# A nanobody against a mixed charged and aromatic surface

The AP2-like integrase N-terminal domain-containing protein of Pseudoflavonifractor sp. An85 presented a site where acidic and basic side chains lay close together, beside aromatic and aliphatic ones. A binder had to cover the nonpolar surface while pairing with charges of both signs.

Target sequence: MAVMDGEGSVTWITVEYDIGNREWEARCEGRAFRYPLDRCASESTAARKALRERYHSEGLRVKVDRLESHKHHGRDLWDFKARFHVR

Starting nanobody: QVQLQESGGGLVQAGGSLRLSCAASGTISSIYRMGWYRQAPGKEREFVATIFSNGGTLYADSVKGRFTISRDNAKNTVYLQMNSLKPEDTAVYYCAVLVDLNGRGNYADEYWGQGTQVTVSS

This is the structural model for those sequences.
Amino acid sequence: MAVMDGEGSVTWITVEYDIGNREWEARCEGRAFRYPLDRCASESTAARKALRERYHSEGLRVKVDRLESHKHHGRDLWDFKARFHVR
Amino acid sequence: QVQLQESGGGLVQAGGSLRLSCAASGTISSIYRMGWYRQAPGKEREFVATIFSNGGTLYADSVKGRFTISRDNAKNTVYLQMNSLKPEDTAVYYCAVLVDLNGRGNYADEYWGQGTQVTVSS
């Protein structure tokens, strides 16, 4: 088992594009965040922002080390697996 | 569907120790992480410590070396051992738990306890 101080953690982020509102909705660790398309050009950017914001809301800074995406067929919906560490 | 019960708070002299406990009960399929937060009068709630399902831990700089987080997975309980307490540690301490309600890692919910008062007198 890894000590998390300076070592990687793994979590998941779900991102959906809301066509009607022109926004990304990203869910991370029990919370949801919305990013307008004109300030967030991609689903992967939304995922990174949500992970950072989830931890920033608690006063913690994160570095995203790796992000893998899995798009749901026929939907504007992605699951991201993120490796990250809190610094 | 998850209830959290904190205990172990109280009044202690500076330099003393306390051990907080937080037991999670209800419908729990798995816990992704458990943590402690605190809120002093007139201040925002701040992170204290967290422990992940793989046993990894993180601490706020202000408590490193003095506080130790641990968990008992069989009891769904997280502990915070607080040593070398200072008046600046005075706060309501809250437990928070991130629970996977449906066995799917990306559909988790966050639950908070009601808080337990810790008062450190000089």

All structures and binding effects here were computed, and only experiments could confirm them. Numbering runs sequentially along each chain, without an antibody scheme. Every mutation was made in the nanobody and judged against the baseline, the best design up to that point.

## CDR2, CDR3 and the target's N-terminus

In G56N + L98M + G105R, the replaced Leu98 of CDR3 had packed against the target's Glu29, while Gly56 grazed its Ala2 and Met4, and Gly105 its Trp12. Introduced into the baseline, these mutations produced a predicted loss in binding. No reliable pose emerged, leaving the cause open.

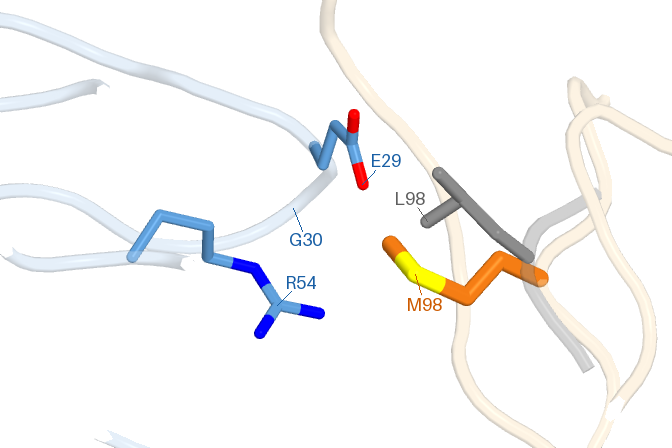
L98M near target Glu29, Gly30 and Arg54, with the old side chain gray, the new one orange and target residues blue. Only one of the repeated predictions is pictured each time, with dashes for its possible hydrogen bonds; some don't hold up in repeat predictions, and the text doesn't count them.

N54D + G55P + L98P changed Leu98 again, along with CDR2 residues Asn54 and Gly55, which brushed the target's Met4 and Met1, respectively. This mutant was predicted to be a much weaker binder and could not be placed with confidence. Proline restricts the backbone and removes its amide hydrogen, so either loop may have been distorted.

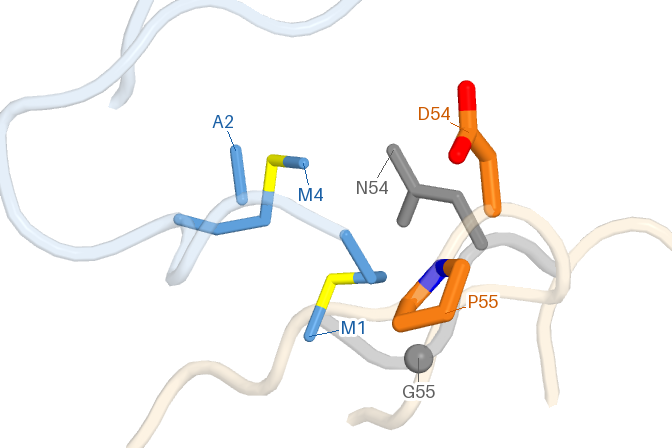
N54D and G55P, laid onto the earlier pose, near target Met1, Ala2 and Met4.

F52Y + G55S + G56D altered CDR2 alone, where Phe52 rested on target Met4 and both glycines skimmed the N-terminus. Against the baseline, the mutant lost heavily on predicted affinity. Its pose was uncertain, but the loop may have needed the backbone freedom of glycine.

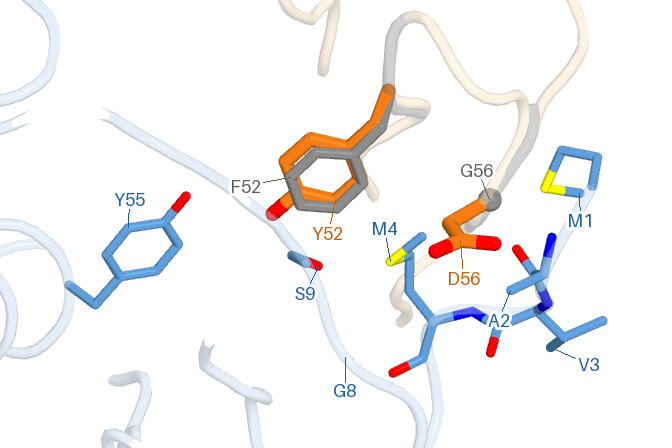
F52Y and G56D, laid onto the earlier pose, near target Met1 to Met4, Gly8, Ser9 and Tyr55.

L58A + L98S + Y107R replaced CDR2's Leu58, which packed on target Val86, Leu98 against target Glu29, and CDR3's Tyr107, which grazed target Thr14. Together they produced a computed gain in binding and became the baseline. The pose shifted: Ala58 met the target's Leu60, Ser98 hydrogen-bonded to its Glu29, and Arg107 lay near its like-charged Arg27. Binder Tyr32 gained packing on target Trp12, and Phe52 on target Ser9 and Phe84, while Asn106 lost its hold on target Trp12, Thr14 and Asp79. Better seating of the binder's aromatic rings may explain the gain, though no single mutation could be credited.

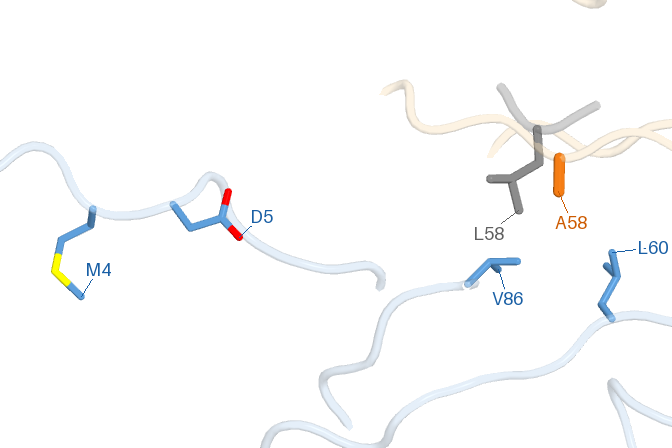
L58A near target Met4, Asp5, Leu60 and Val86.

## The strand around target Trp12 and the patch around Tyr55

R104S + G105F + R107L changed CDR3, where Arg104 and Gly105 lightly touched target Trp12 and Arg107 sat near target Arg27. The mutant was a far weaker binder in the prediction, with no dependable pose. Removing a like-charge pairing was evidently not enough, and the earlier contacts did not explain the loss.

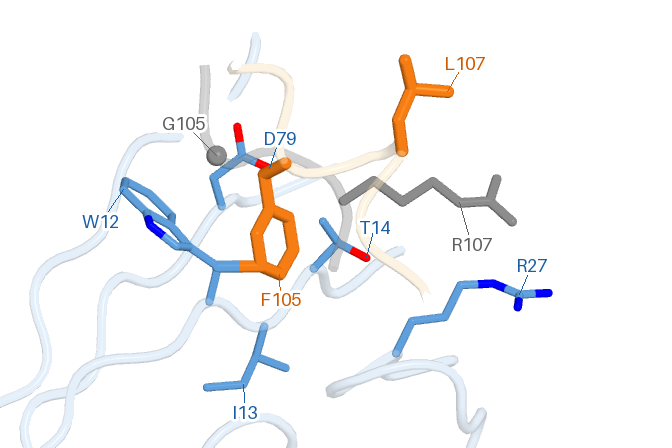
G105F and R107L near target Trp12, Ile13, Thr14, Arg27 and Asp79.

F52L + S98L + R104Y replaced Phe52, now against the target's Ser9, Tyr55, Phe84 and Val86, as well as Ser98, bonded to its Glu29, and Arg104, at the edge of its Trp12. The mutant lost badly on modelled affinity, and its placement was unresolved. Leucine may have covered the Tyr55 patch less well than a flat ring.

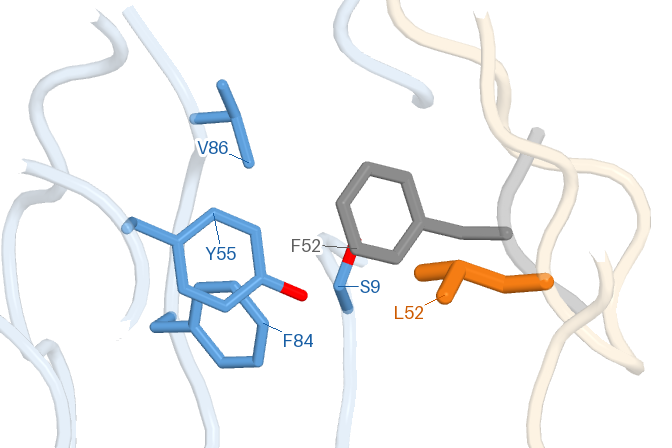
F52L near target Ser9, Tyr55, Phe84 and Val86.

N106D + A108V + D109T also fell in CDR3. Ala108 packed on target Glu29 and shared a backbone hydrogen bond with target Gly30; Asn106 grazed the target's Thr14, His72 and Asp79, and Asp109 its Gly30. The mutations produced a large predicted loss in binding, without a trustworthy pose. Branched valine may have crowded the backbone pairing, or Asp106 may have repelled target Asp79.

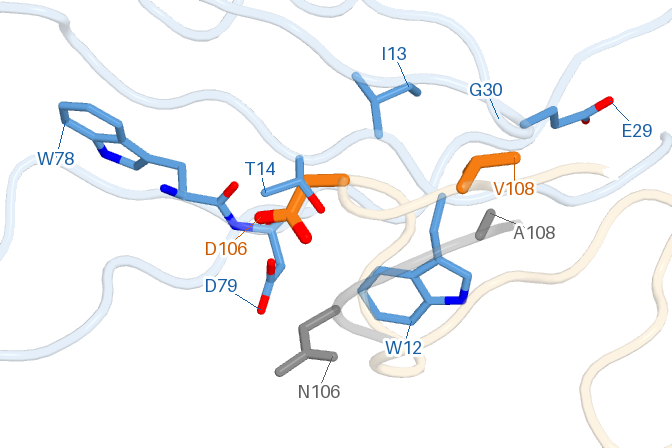
A108V and N106D, laid onto the earlier pose, near target Trp12, Thr14, Glu29, Gly30 and Asp79.

Y32M + F52H + S98I replaced CDR1's Tyr32, which packed on target Thr11 and Trp12 and hydrogen-bonded to the latter, plus Phe52 on the Tyr55 patch and Ser98 at target Glu29. This mutant was predicted to bind more strongly and became the baseline. In a shifted pose, His52 hydrogen-bonded to target Ser9 and Tyr55 while still packing on them and Phe84. Met32 and Ile98 lay against target Trp12 and Glu29, respectively, without hydrogen bonds. Binder Asn54 gained target Ser9 and Val10, Ala58 moved from target Leu60 to Val86, and framework Phe47 left target Glu58. A ring capable of hydrogen bonding plausibly suited position 52, although its effect was not isolated.

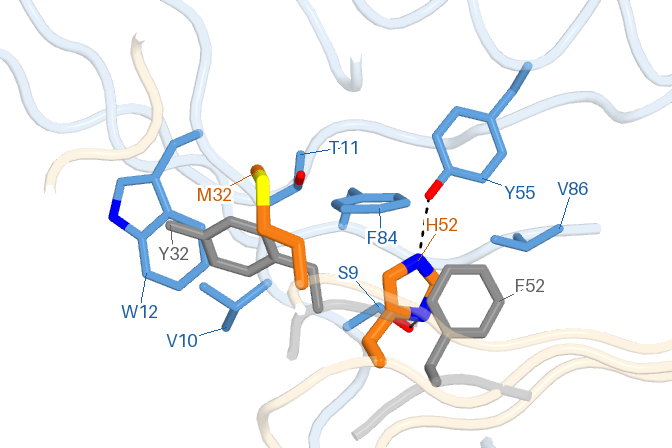
F52H and Y32M near target Ser9 to Trp12, Tyr55, Phe84 and Val86.

R33A + G56D + D109L removed CDR1's Arg33, which formed salt bridges with the target's Glu29 and Glu58 and hydrogen-bonded to its Tyr55, despite the nearby target Arg54. Gly56 only brushed target Gly8 and Ser9, and Asp109 target Gly30. The mutant lost by a wide margin on computed affinity and yielded no convincing pose. The missing salt bridges were the likeliest cause, though G56D had also appeared in an earlier large loss.

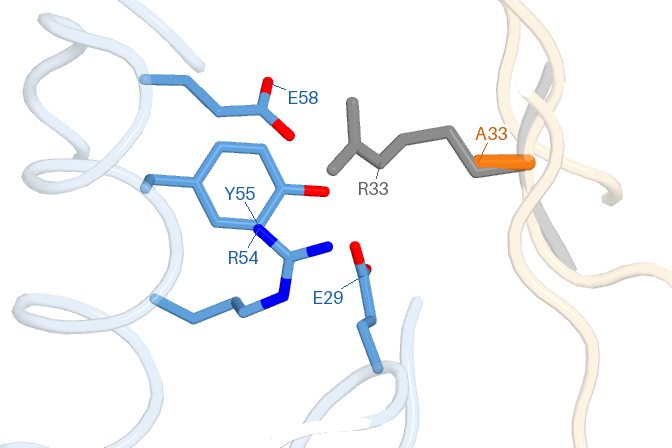
R33A, laid onto the earlier pose, near target Glu29, Arg54, Tyr55 and Glu58.

H52W alone replaced the histidine bonded to target Ser9 and Tyr55. It produced a predicted gain in binding and was carried forward. Trp52 gave up the Ser9 hydrogen bond but kept the one to Tyr55, and packed on both residues, Phe84 and Val86. As the pose moved, binder Met32, Arg33 and Asn54 lost packing on target Trp12, Glu29 and Ser9, respectively. The indole probably outweighed those losses by combining broad coverage with a hydrogen-bond donor.

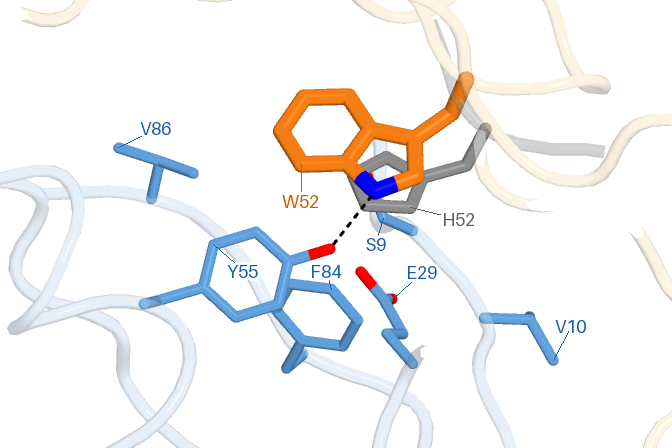
H52W near target Ser9, Val10, Glu29, Tyr55, Phe84 and Val86.

## The charged cluster around target Glu29

G105I + A108L + E110K reversed the charge of CDR3's Glu110, which bridged to the target's Arg31 and Arg54 while lying near its Glu58. Gly105 grazed target Trp12, and Ala108 target Glu29 and Gly30. The mutant was expected to be a much weaker binder. Ile105 packed on Trp12 and Leu108 made only glancing contacts. Lys110 paired with Glu58 but lost the arginine bridges and faced Arg54 with like charge, probably a poor exchange.

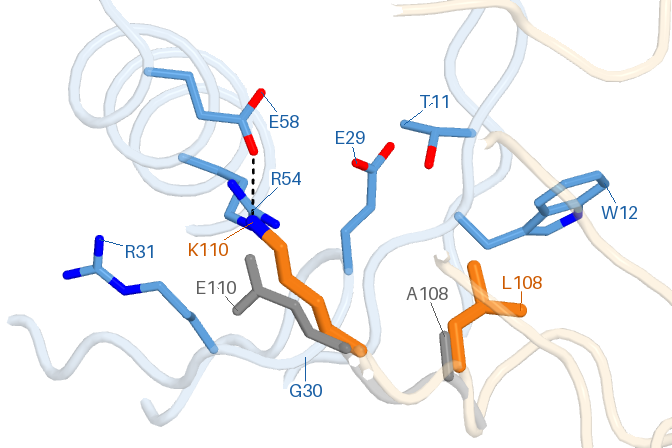
E110K and A108L near target Trp12, Glu29, Gly30, Arg31, Arg54 and Glu58.

I98S alone replaced the isoleucine packed against target Glu29. The mutant lost to the baseline on predicted affinity. Ser98 kept that contact and added a hydrogen bond, which in this background apparently did not repay the loss of nonpolar bulk.

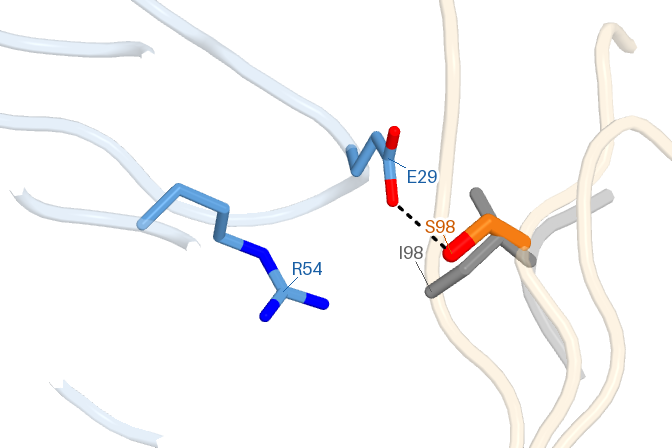
I98S near target Glu29 and Arg54.

G55D + G105A + E110D shortened the acid that bridged to target Arg31 and Arg54; Gly55 had no stable partner, and Gly105 skimmed target Trp12. The mutations produced a modelled loss in binding. Asp110 merely grazed target Glu29 and Gly30, Ala105 brushed target Thr14 and Asp79, and Asp55 found no partner. The pose shifted, and Trp52 came off target Phe84. Aspartate seemed too short to reach the arginines.

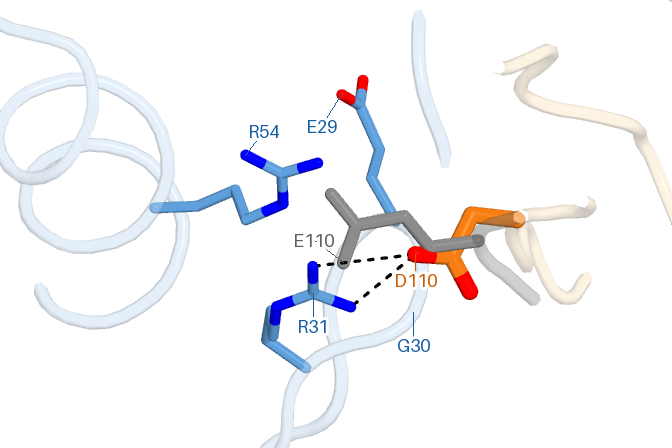
E110D near target Glu29, Gly30, Arg31 and Arg54.

## CDR1 and the rim of the site

M32Y + I98S + V99A replaced Met32, then against target Thr11, Ile98 against target Glu29, and CDR3's Val99, which had no lasting target contact. The mutant was a stronger binder by prediction and became the baseline. Tyr32 packed on target Val10 and Trp12 and hydrogen-bonded to Trp12, Ser98 bonded to Glu29, and Ala99 stayed clear of the target. Binder Ala108 and Glu110 gained packing on Trp12 and Glu29, respectively, while Asn106 let go of target Asp79. Because I98S alone had been unfavorable, the gain probably came from Tyr32, an indirect effect of Ala99, or the combination.

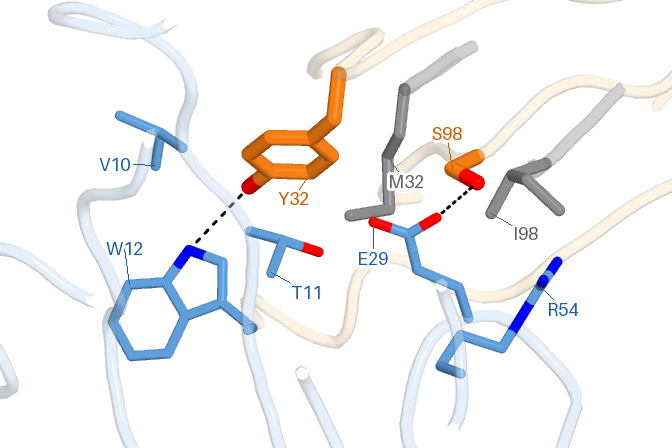
M32Y and I98S near target Val10, Thr11, Trp12, Glu29 and Arg54.

N54Q lengthened the binder's Asn54, which only skirted target Glu7, Gly8 and Ser9. The mutant lost heavily on predicted affinity. Gln54 made similarly light contact with target Asp5, Glu7 and Gly8, but packing vanished elsewhere: Tyr32 on target Val10, Ala108 on target Trp12, and Glu110 on target Glu29. The local contacts did not explain so large an effect; asparagine may have supported the shape of CDR2.

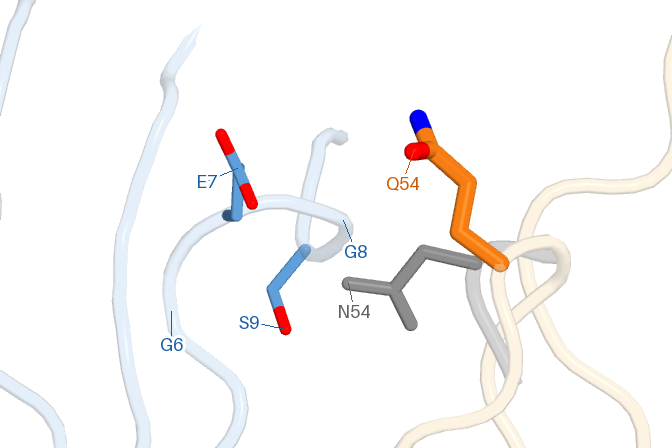
N54Q near target Gly6, Glu7, Gly8 and Ser9.

A58F + R107E + E110D changed Ala58 against target Leu60, Arg107 at the fringe of target Trp12 and Thr14, and Glu110, bridged to target Arg31 and Arg54. These mutations produced a large computed loss in binding, and no pose was credible. The shorter acid may again have fallen short, and phenylalanine may have been too bulky beside Leu60.

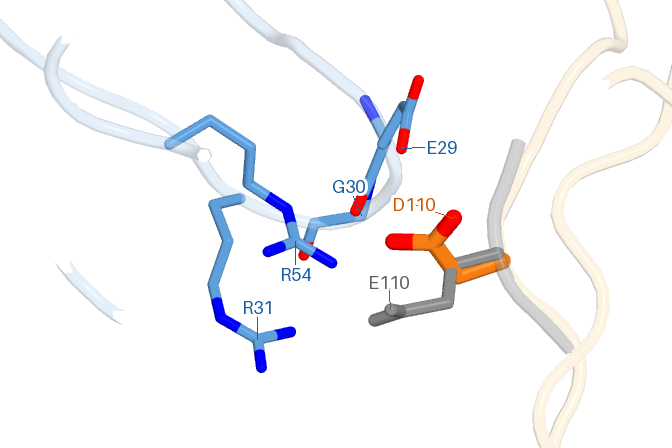
E110D, laid onto the earlier pose, near target Glu29, Gly30, Arg31 and Arg54.

Y32F + R33M + N106G removed the hydroxyl from Tyr32, which bonded to target Trp12, the charge from Arg33, which bridged to target Glu29 and Glu58, and the side chain of Asn106, which rested on Trp12. The mutant was predicted to be a far weaker binder and could not be reliably positioned. Lost polar pairing was a plausible cause, consistent with the R33A mutant.

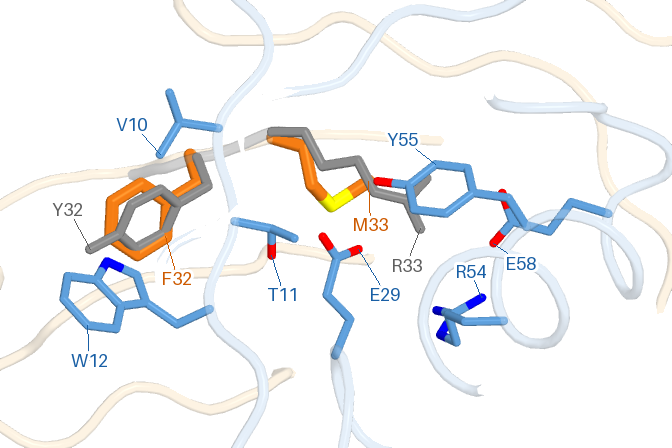
R33M and Y32F, laid onto the earlier pose, near target Val10, Trp12, Glu29, Tyr55 and Glu58.

## The assembled interface

The best design carried F52W + L58A + L98S + V99A + Y107R relative to the start. It was predicted to bind far better than the starting nanobody, with a confidently modelled interface.

Final nanobody: QVQLQESGGGLVQAGGSLRLSCAASGTISSIYRMGWYRQAPGKEREFVATIWSNGGTAYADSVKGRFTISRDNAKNTVYLQMNSLKPEDTAVYYCAVSADLNGRGNRADEYWGQGTQVTVSS

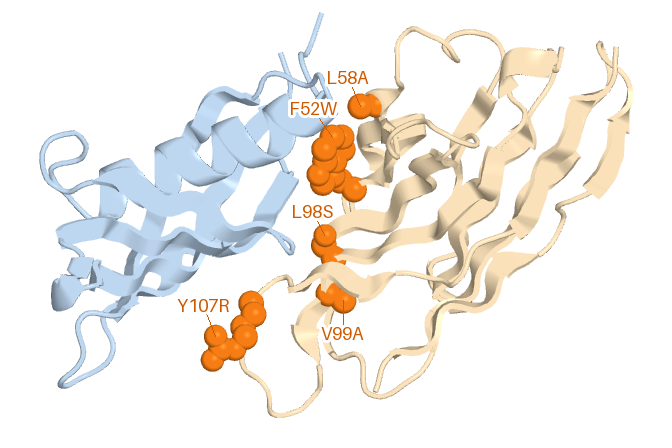
The final complex, with the target pale blue, the binder pale orange and side chains that differ from the start as orange spheres.

The predictions favored a large aromatic with a hydrogen-bond donor at binder position 52, with tryptophan covering target Ser9, Tyr55, Phe84 and Val86. They also favored Arg33 between target Glu29 and Glu58, and a full-length Glu110 reaching target Arg31 and Arg54, although those charges were only changed alongside other mutations.

Around this core, the favored design set Tyr32, Asn106 and Ala108 against target Trp12, and a small Ala58 against target Leu60. Framework Tyr37 hydrogen-bonded to target Glu58, and Phe47 packed on Glu58 and Leu60; neither was varied. Position 98 depended on context: serine appeared in the best design, but isoleucine was preferred in the only direct comparison.

The predictions argued against neutralizing Arg33, shortening or reversing Glu110, and lengthening Asn54. Every mutant that replaced Gly55, Gly56 or Gly105, or enlarged Ala108, also fared worse, always with other mutations present. Light contact with this target did not make a loop position safe to change.